# Redesigning a Nanobody Against ThiS

The target is ThiS, a thiamine biosynthesis protein from Oceanospirillaceae: MTLIINGKATTLDAQTLADALELLGYQSQQGRCVVALNQTIVPWVGASEQRLQDGDHIDVLGAITGG

The starting binder is a nanobody, numbered sequentially along its chain: QVQLQESGGGLVQAGGSLRLSCAASGNLPSGVPMGWYRQAPGKERELVASIGSYDRAIYADSVKGRFTISRDNAKNTVYLQMNSLKPEDTAVYYCAASDKPPPDGFGFYAGPYAYWGQGTQVTVSS

Predicted structure:
Amino acid sequence: MTLIINGKATTLDAQTLADALELLGYQSQQGRCVVALNQTIVPWVGASEQRLQDGDHIDVLGAITGG
Amino acid sequence: QVQLQESGGGLVQAGGSLRLSCAASGNLPSGVPMGWYRQAPGKERELVASIGSYDRAIYADSVKGRFTISRDNAKNTVYLQMNSLKPEDTAVYYCAASDKPPPDGFGFYAGPYAYWGQGTQVTVSS
């Protein structure tokens, strides 16, 4: 499946958003990153239920939330 | 030295529109992410919209399709066009900006932002 990840075309064997985040190495960043699918922010708790399609855009943004 | 100044807030009827502006002054580096947060009384501050490199934008699900973030790089100004406003959009809206470009492997910097405005009140009446 070809996805557009942070603006770059990337081929991953991923079926859900959670699969893609794990393959890209972001799973350890839960609570430290914001993830958007096709420009809509998706909560991490819903990532395993969010199915992907060929050509989907994923944006992973570094965040350190305090106070 | 960087200062952010919000404007455009106010009282509006449900279904109405407002456009918020955030002007950055000082030596804000080019290409840094900027965004809008909001906080209603008794609630946590939430990210509403963020805009980054190449004017790529992301939105909270609750505002997607109603709000549009945009940027005028020549004026160092970011805007939030808010359409189809609802009473639950009532909050203080804060503009924020990062002090650095996003690191490799991240598309935008969603926070914590280094610079924050003082906020502008948006009140949506029914």
């Amino acid at each position: 499946m070809t996805l557009i990840i942070n603006g770059k075309a990337t081929t991953l064997d991923a079926q859900t958003l959670a699969d893609a985040l794990e393959l890209l190495g972001y799973q350890s960043q839960q609570g430290r990153c914001v993830v958007a699918l096709n420009q809509t922010i998706v909560p991490w708790v819903g990532a395993s239920e969010q199915r992907l399609q060929d050509g989907d855009h994923i944006d992973v943004l570094g965040a350190i939330t305090g106070g | 030295q960087v200062q952010l100044q919000e404007s455009g807030g106010g009282l509006v009827q449900a279904g109405g529109s407002l456009r918020l502006s955030c002007a950055a002054s000082g030596n804000l580096p080019s290409g840094v992410p900027m965004g809008w947060y909001r906080q209603a009384p008794g609630k946590e501050r939430e990210l509403v919209a963020s805009i980054g490199s190449y004017d790529r934008a992301i939105y909270a699900d609750s505002v997607k399709g109603r709000f549009t973030i945009s940027r005028d790089n020549a004026k160092n100004t970011v805007y939030l066009q808010m359409n189809s406003l609802k009473p639950e959009d009532t909050a203080v809206y804060y503009c924020a900006a990062s002090d650095k470009p996003p690191p490799d492997g991240f598309g935008f910097y969603a926070g914590p932002y280094a610079y924050w405005g003082q906020g502008t009140q948006v009140t949506v009446s029914s």

Every structure and every effect on binding described here was computed, not measured in a laboratory.

## CDR2 and the CDR3 Loop

The first round combined I58E, F106P and G111S. In the starting model, the binder's I58, in CDR2, lay against target residues A36, Q39, I41 and L61. F106, in CDR3, rested on the target's Y26, and G111 made only light contact with G62 and A63. Predicted affinity decreased, and the incumbent stayed. The modelling found no trustworthy placement for the variant, so there are no new contacts to compare. One plausible factor is the negative charge of E58, set among mostly nonpolar neighbors, though the other mutations may have contributed.

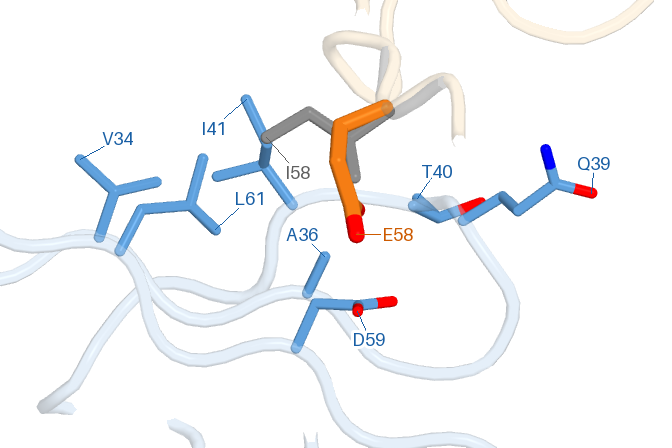
Close-up of I58E laid onto the earlier design's pose, with the old side chain in gray, the new one in orange and the target's V34, A36, Q39, T40, I41, D59 and L61 in blue. The close-ups each come from a single predicted structure, whose polar contacts are dashed; only those that persist from model to model count as bonds in the text.

The second round paired G52L, in CDR2, with A110Y, in CDR3. G52 had no steady contact with the target, and A110 only brushed G62. The pair is expected to enhance affinity, and both mutations were carried forward. L52 now rested against the target's D59, while Y110 still met G62 only lightly. The pose shifted: K64 gained a side-chain hydrogen bond to the backbone of N38 and Y109 reached L61, while F108 gave up D59 and L61. The larger side chains may have helped by offering more surface, but the round does not separate them.

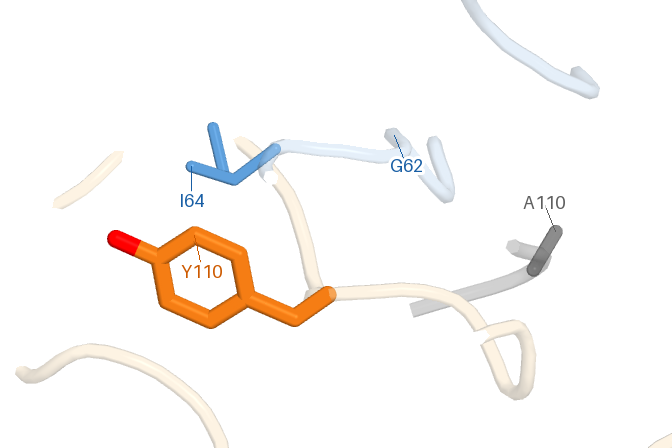
Close-up of A110Y, with the old binder laid onto the new pose, near the target's G62 and I64.

Round three tried Y54N, A57L, Y59M and Y109S. Y54 had no steady contact. A57 made a backbone hydrogen bond to the target's Q39, and Y59 paired backbone to backbone with Q39 and I41. Y109 lay against N6, D59 and L61 while its backbone paired with V60 and G62. Computed binding went down, leaving the incumbent in place. N54 still touched nothing, and M59 kept its pairing. L57 lay against Q39 but lost the hydrogen bond, S109 met only V60 and L61, and K64 let go of N38 and Q39. Serine's much smaller surface at 109 is a likely contributor.

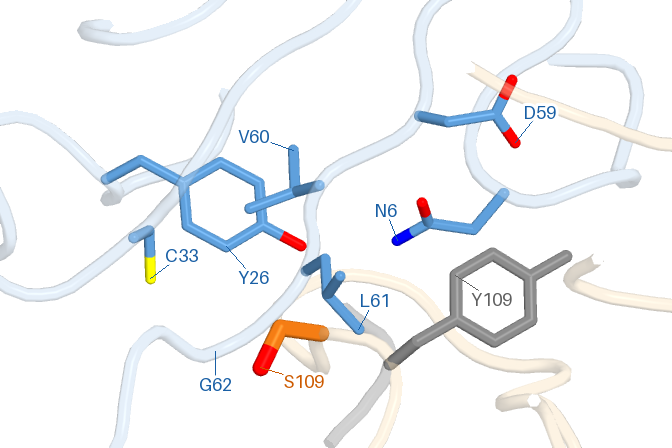
Close-up of Y109S beside the target's N6, Y26, C33, D59, V60, L61 and G62.

The fourth round stayed within CDR2: L52F, Y54A, A57G and Y59L. In the incumbent, L52 rested on the target's D59 and Y54 was free of steady contact, while A57 and Y59 held the backbone bonds to Q39 and, for Y59, I41. The result was a large predicted loss, and the incumbent was retained. No dependable pose emerged, so the contacts cannot say which of the mutations was responsible.

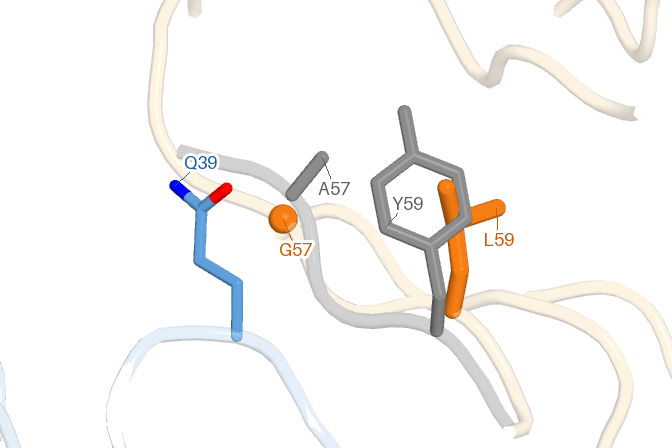
Close-up of Y59L and A57G near the target's Q39.

## CDR2 and the Tail of CDR3

Next came A57Y, P112A and Y113I. A57 supplied its backbone hydrogen bond to Q39. Late in CDR3, P112 lightly touched L61 and Y113 lay against A63. Predicted affinity was far lower, and the incumbent held. Y57 only grazed Q39, without the hydrogen bond. A112 made slight contact with A63 and T65, and I113 settled against I64. The bulk of tyrosine at 57 may have disturbed the close approach to Q39, although the two CDR3 mutations could share the blame.

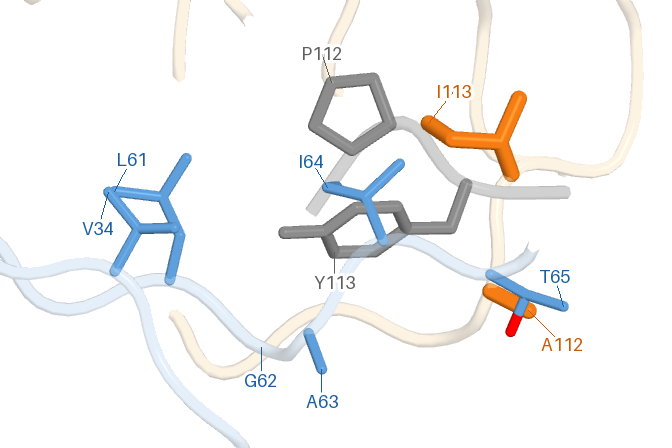
Close-up of Y113I and P112A near the target's V34, L61, G62, A63, I64 and T65.

Round six joined Y59D to G107D. Y59 was paired through its backbone with the target's Q39 and I41, and G107, in CDR3, made a backbone hydrogen bond to N6. Computed binding dropped sharply, so neither mutation was kept. The binder's D59 preserved the backbone pairing, but D107 only skimmed N6 and K8. Y54 gained a hydrogen bond to the target's D59 and R56 leaned on that same residue, while K64 moved its hydrogen bond from the backbone of N38 to that of Q39 and no longer packed there. Since the pairing at 59 survived, the loss of tyrosine's large aromatic side chain may matter in ways the target contacts do not show.

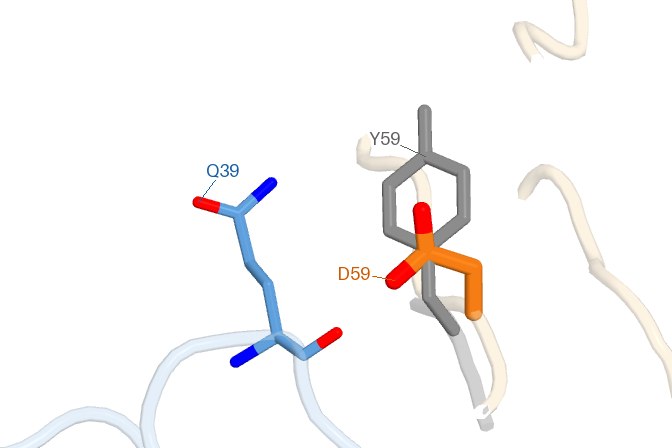
Close-up of Y59D near the target's Q39.

The seventh round brought I58L, F108I, Y110L and P112N. I58 lay against A36, Q39 and I41. F108 packed against Y26 and V60 and made a backbone hydrogen bond to Y26, while Y110 and P112 lightly touched G62 and L61. The set is expected to reduce affinity greatly, and the incumbent remained. L58 kept A36 and met D59, but lost Q39 and I41. I108 reached Y26, Q29, C33 and V60 without the backbone bond, L110 brushed C33 and G62, and N112 formed a hydrogen bond to T65. Leucine branches differently from isoleucine, which may explain the poorer fit at 58, though not necessarily the whole loss.

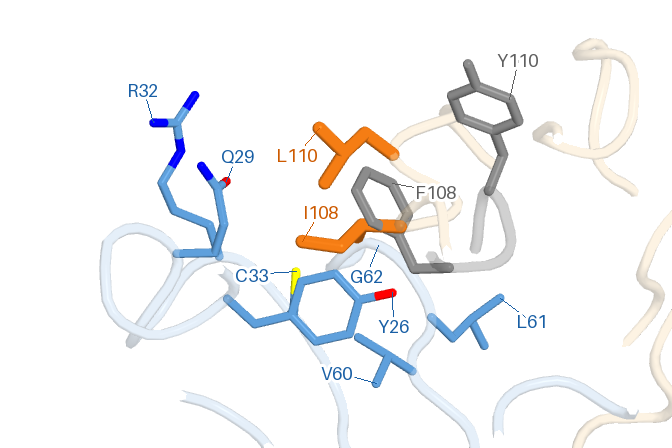
Close-up of F108I and Y110L near the target's Y26, Q29, R32, C33, V60, L61 and G62.

Round eight tested I58V, D99E, Y109I and Y110W. I58 and Y109 had the broad contacts already described, Y110 only brushed G62, and D99 had no steady contact. Predicted affinity was essentially unchanged, and the incumbent was kept. V58 lay against A36, Q39, D59 and L61, and E99 remained free. I109 retained backbone pairing with G62 alone, whereas W110 packed against Q29. The pose moved, bringing Y54 against N6 and G7 and into a hydrogen bond with D59. Valine is nonpolar like isoleucine, so it may suit position 58; gains and losses elsewhere could have offset each other.

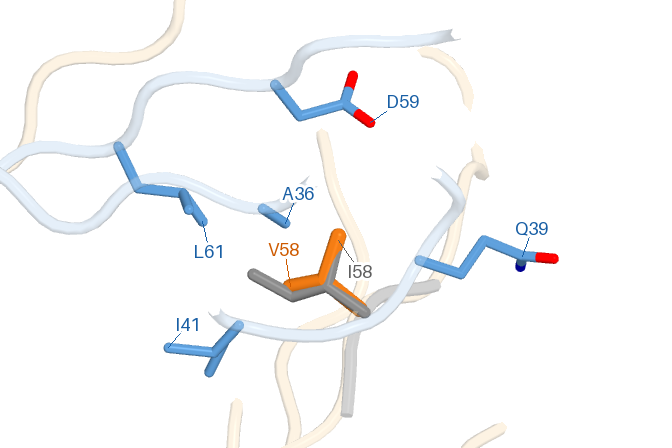
Close-up of I58V beside the target's A36, Q39, I41, D59 and L61.

The ninth round made D99L, K100Y and Y113R, all in CDR3. D99 and K100 had no steady contact with the target, while Y113 lay against A63. A predicted loss followed, and the incumbent survived. None of the new side chains held a steady contact. In a shifted pose, F106 met C33, and F108 and Y110 gained backbone pairing with G62 and I64, but Y109 lost L61. Arginine's charge may be a poor match for the nonpolar surroundings of A63.

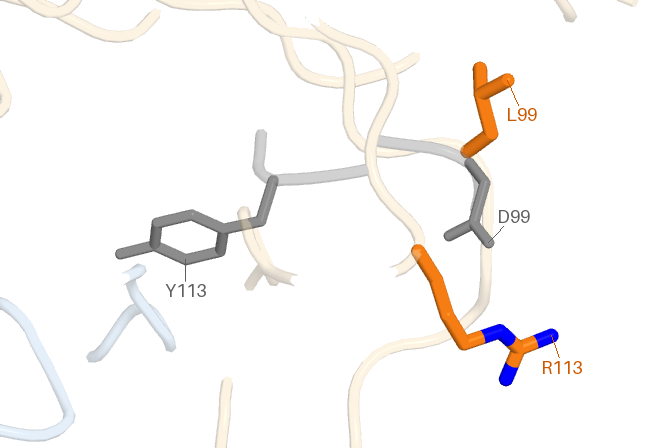
Close-up of Y113R and D99L, with the old binder laid onto the new pose and no target residue close enough to be drawn.

## Across the Target's Central Strands

Round ten combined S50E, I58S and Y59Q. S50 lightly touched L61, I58 covered A36, Q39 and I41, and Y59 held its backbone pairing with Q39 and I41. Predicted affinity fell a long way, and the incumbent stayed. No reliable pose was available for comparison. Serine at 58 is small and polar, so it would probably cover the nonpolar patch poorly, but the round cannot isolate that effect.

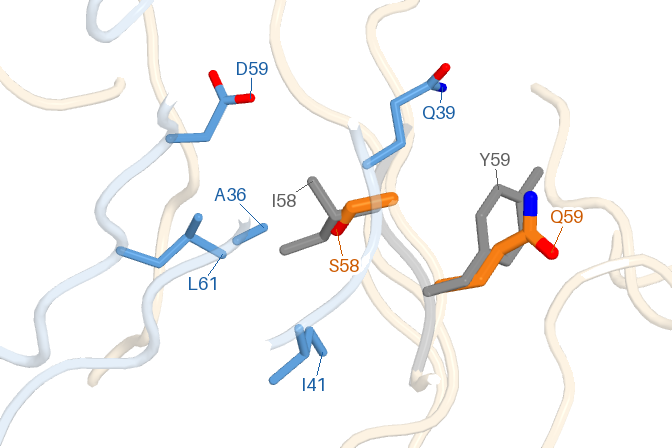
Close-up of I58S and Y59Q laid onto the earlier design's pose, near the target's A36, Q39, I41, D59 and L61.

Y54S, I58V and Y109R made up round eleven. Y54 was without steady contact, I58 covered its usual patch, and Y109 packed against N6, D59 and L61 with backbone pairing to V60 and G62. The trio is expected to reduce affinity, so the incumbent was unchanged. S54 still touched nothing, and V58 lay against A36, Q39 and L61. R109 merely grazed G62, while R45 came to rest on I64. Replacing an aromatic ring with a charged, flexible chain at 109 is a likely reason for the loss.

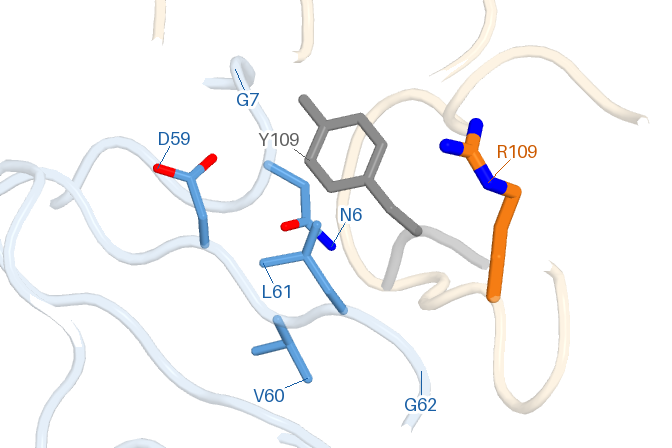
Close-up of Y109R near the target's N6, G7, D59, V60, L61 and G62.

Round twelve introduced R56W, Y109F, P112F and Y113F. R56 formed a salt bridge with the target's D59. Y109 had its packing and backbone pairing, P112 touched L61 lightly, and Y113 lay against A63. Computed binding went up, and all of these mutations joined the incumbent. W56 packed against Q39 and H57 while making a hydrogen bond to D59. F109 lay against Y26, C33, V60 and G62, F112 against G62 and I64, and F113 against L61. The added aromatic, nonpolar surface probably suits this region, though no single mutation can claim the gain.

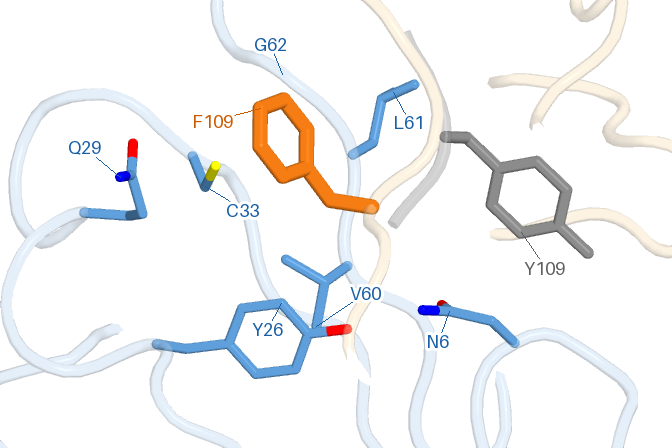
Close-up of Y109F beside the target's N6, Y26, Q29, C33, V60, L61 and G62.

The next round tried W56D, F106L and G107R. W56 had the contacts just described, F106 now lay against L24, and G107 made a backbone hydrogen bond to Y26. Predicted affinity decreased strongly, and the incumbent was retained. D56 sat close to the target's D59, L106 moved to Y26 and Q29, and R107 kept the backbone bond. Y110 lost its backbone pairing with V60 and G62 and its packing on L61. Repulsion between the like charges of D56 and D59 is a likely contributor.

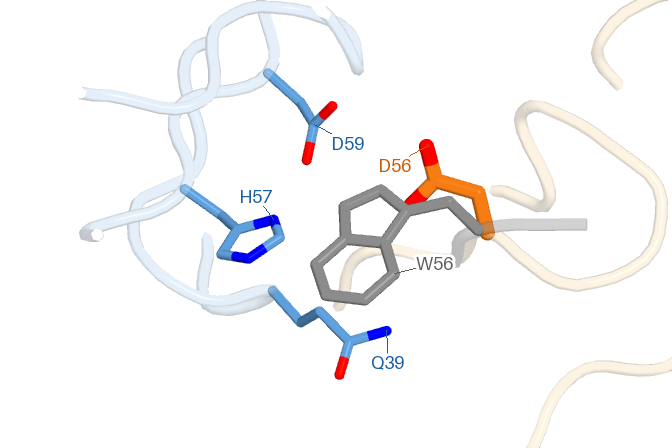
Close-up of W56D near the target's Q39, H57 and D59.

## From CDR1 to the Tip of CDR3

Round fourteen turned to CDR1 with L28I, G31D and M34R. None of the original residues had a steady contact with the target. The combination brought a predicted gain, and all of its mutations were carried forward. The new side chains did not touch the target either, and F112 even lost its contact with I64. The contacts therefore do not explain the improvement.

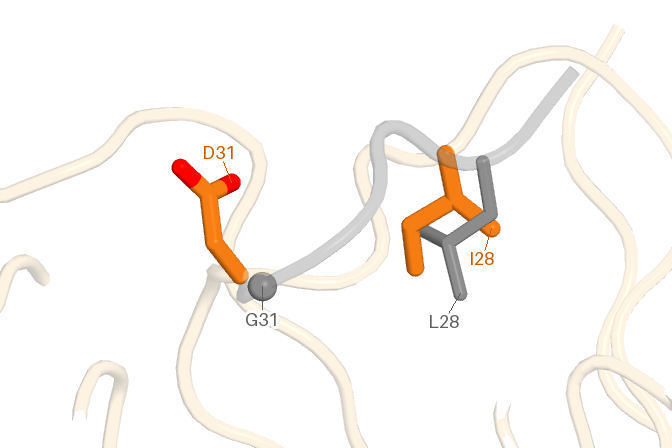
Close-up of L28I and G31D, with no target residue close enough to be drawn.

Round fifteen set A57T beside G107A and F113M. A57 held its backbone hydrogen bond to Q39, G107 now lightly touched L24 and Y26, and F113 lay against L61. Predicted affinity was lower, and the incumbent stood. T57 kept the backbone bond and added another hydrogen bond to Q39. A107 brushed only Y26, M113 still covered L61, and F112 gained T65. Methionine lacks phenylalanine's aromatic ring, which may matter, but the largely preserved contacts explain little.

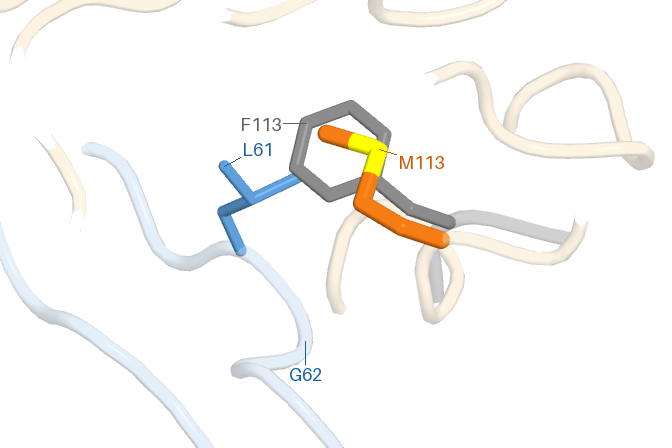
Close-up of F113M near the target's L61 and G62.

Round sixteen paired D99L with F106P. D99 had no steady contact, and F106 lay against L24. There was no meaningful change in predicted affinity, and the incumbent was kept. L99 remained clear of the target and P106 lost L24. That contact may therefore contribute little, unless L99 compensated in some way the contacts do not reveal.

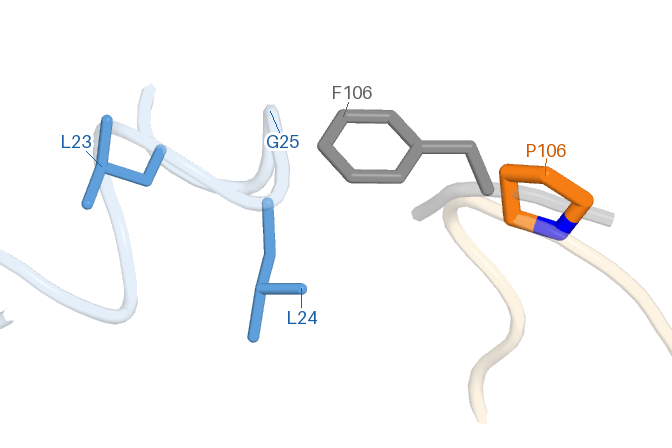
Close-up of F106P near the target's L23, L24 and G25.

Round seventeen combined Y59Q, D104E and Y110T. Y59 held its backbone pairing, and D104 formed a salt bridge with the target's K8. Y110 packed against N6, D59 and L61 while its backbone paired with V60 and G62. Computed binding fell steeply, and the incumbent remained. Q59 kept its pairing, but E104 only skimmed N6 and T110 lost steady contact altogether. K64 released N38 and Q39, though F108 reached Q29. Threonine's lack of an aromatic ring at 110 may be part of the reason.

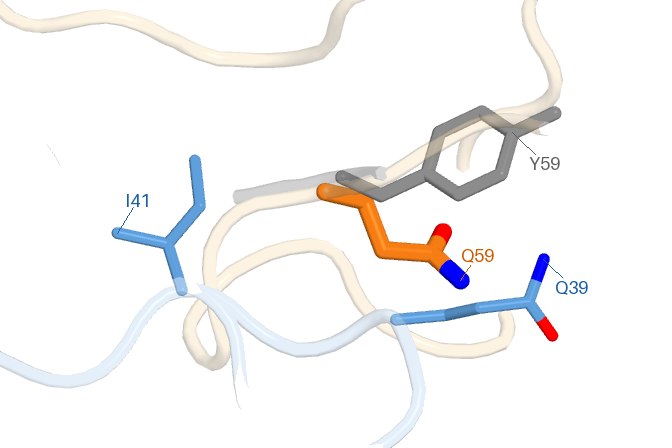
Close-up of Y59Q near the target's Q39 and I41.

## The Final Complex

The best design overall was the one from round fourteen, with a far higher predicted affinity than the starting binder. Its sequence is: QVQLQESGGGLVQAGGSLRLSCAASGNIPSDVPRGWYRQAPGKERELVASILSYDWAIYADSVKGRFTISRDNAKNTVYLQMNSLKPEDTAVYYCAASDKPPPDGFGFFYGFFAYWGQGTQVTVSS

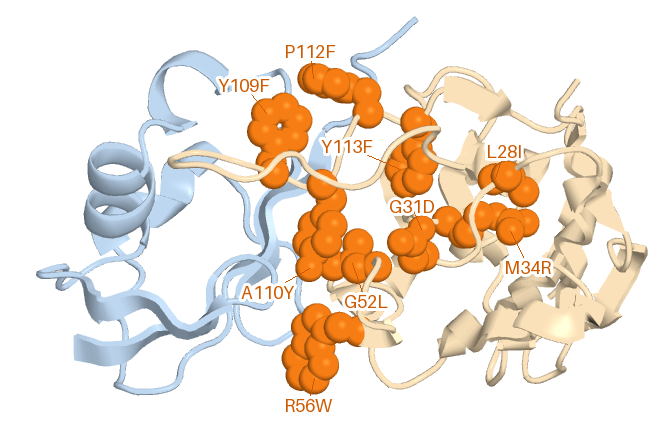
The whole final complex, with the target in pale blue, the binder in pale orange and the side chains that differ from the start shown as orange spheres.

## What This Target Wants From a Binder

The predictions, whose final interface is only moderately confident, favor a CDR2 that runs close along the target's Q39 to I41. Position 57 is best left as alanine: glycine, leucine, tyrosine and threonine all appeared in losing rounds, even though threonine kept the backbone bond. Position 58 favors isoleucine over A36 and I41, with valine a possible substitute; leucine, serine and glutamate came with losses. Tyrosine is favored at 59, since every round that replaced it lost affinity, even where the backbone pairing survived.

Near the target's D59, the predictions favor leucine at 52 and tryptophan at 56, and they warn against an acid at 56. In CDR3, aromatic side chains at 109, 110, 112 and 113 suit the surface from V60 to I64, while serine or arginine at 109, threonine at 110 and arginine at 113 accompanied losses. An aspartate at 104 can pair with the target's K8, and the slightly longer glutamate did not keep that salt bridge. Position 106 looks more tolerant.

Because mutations were always tested in groups, these preferences are leads rather than isolated effects. The CDR1 changes are worth keeping together, although their predicted benefit remains unexplained.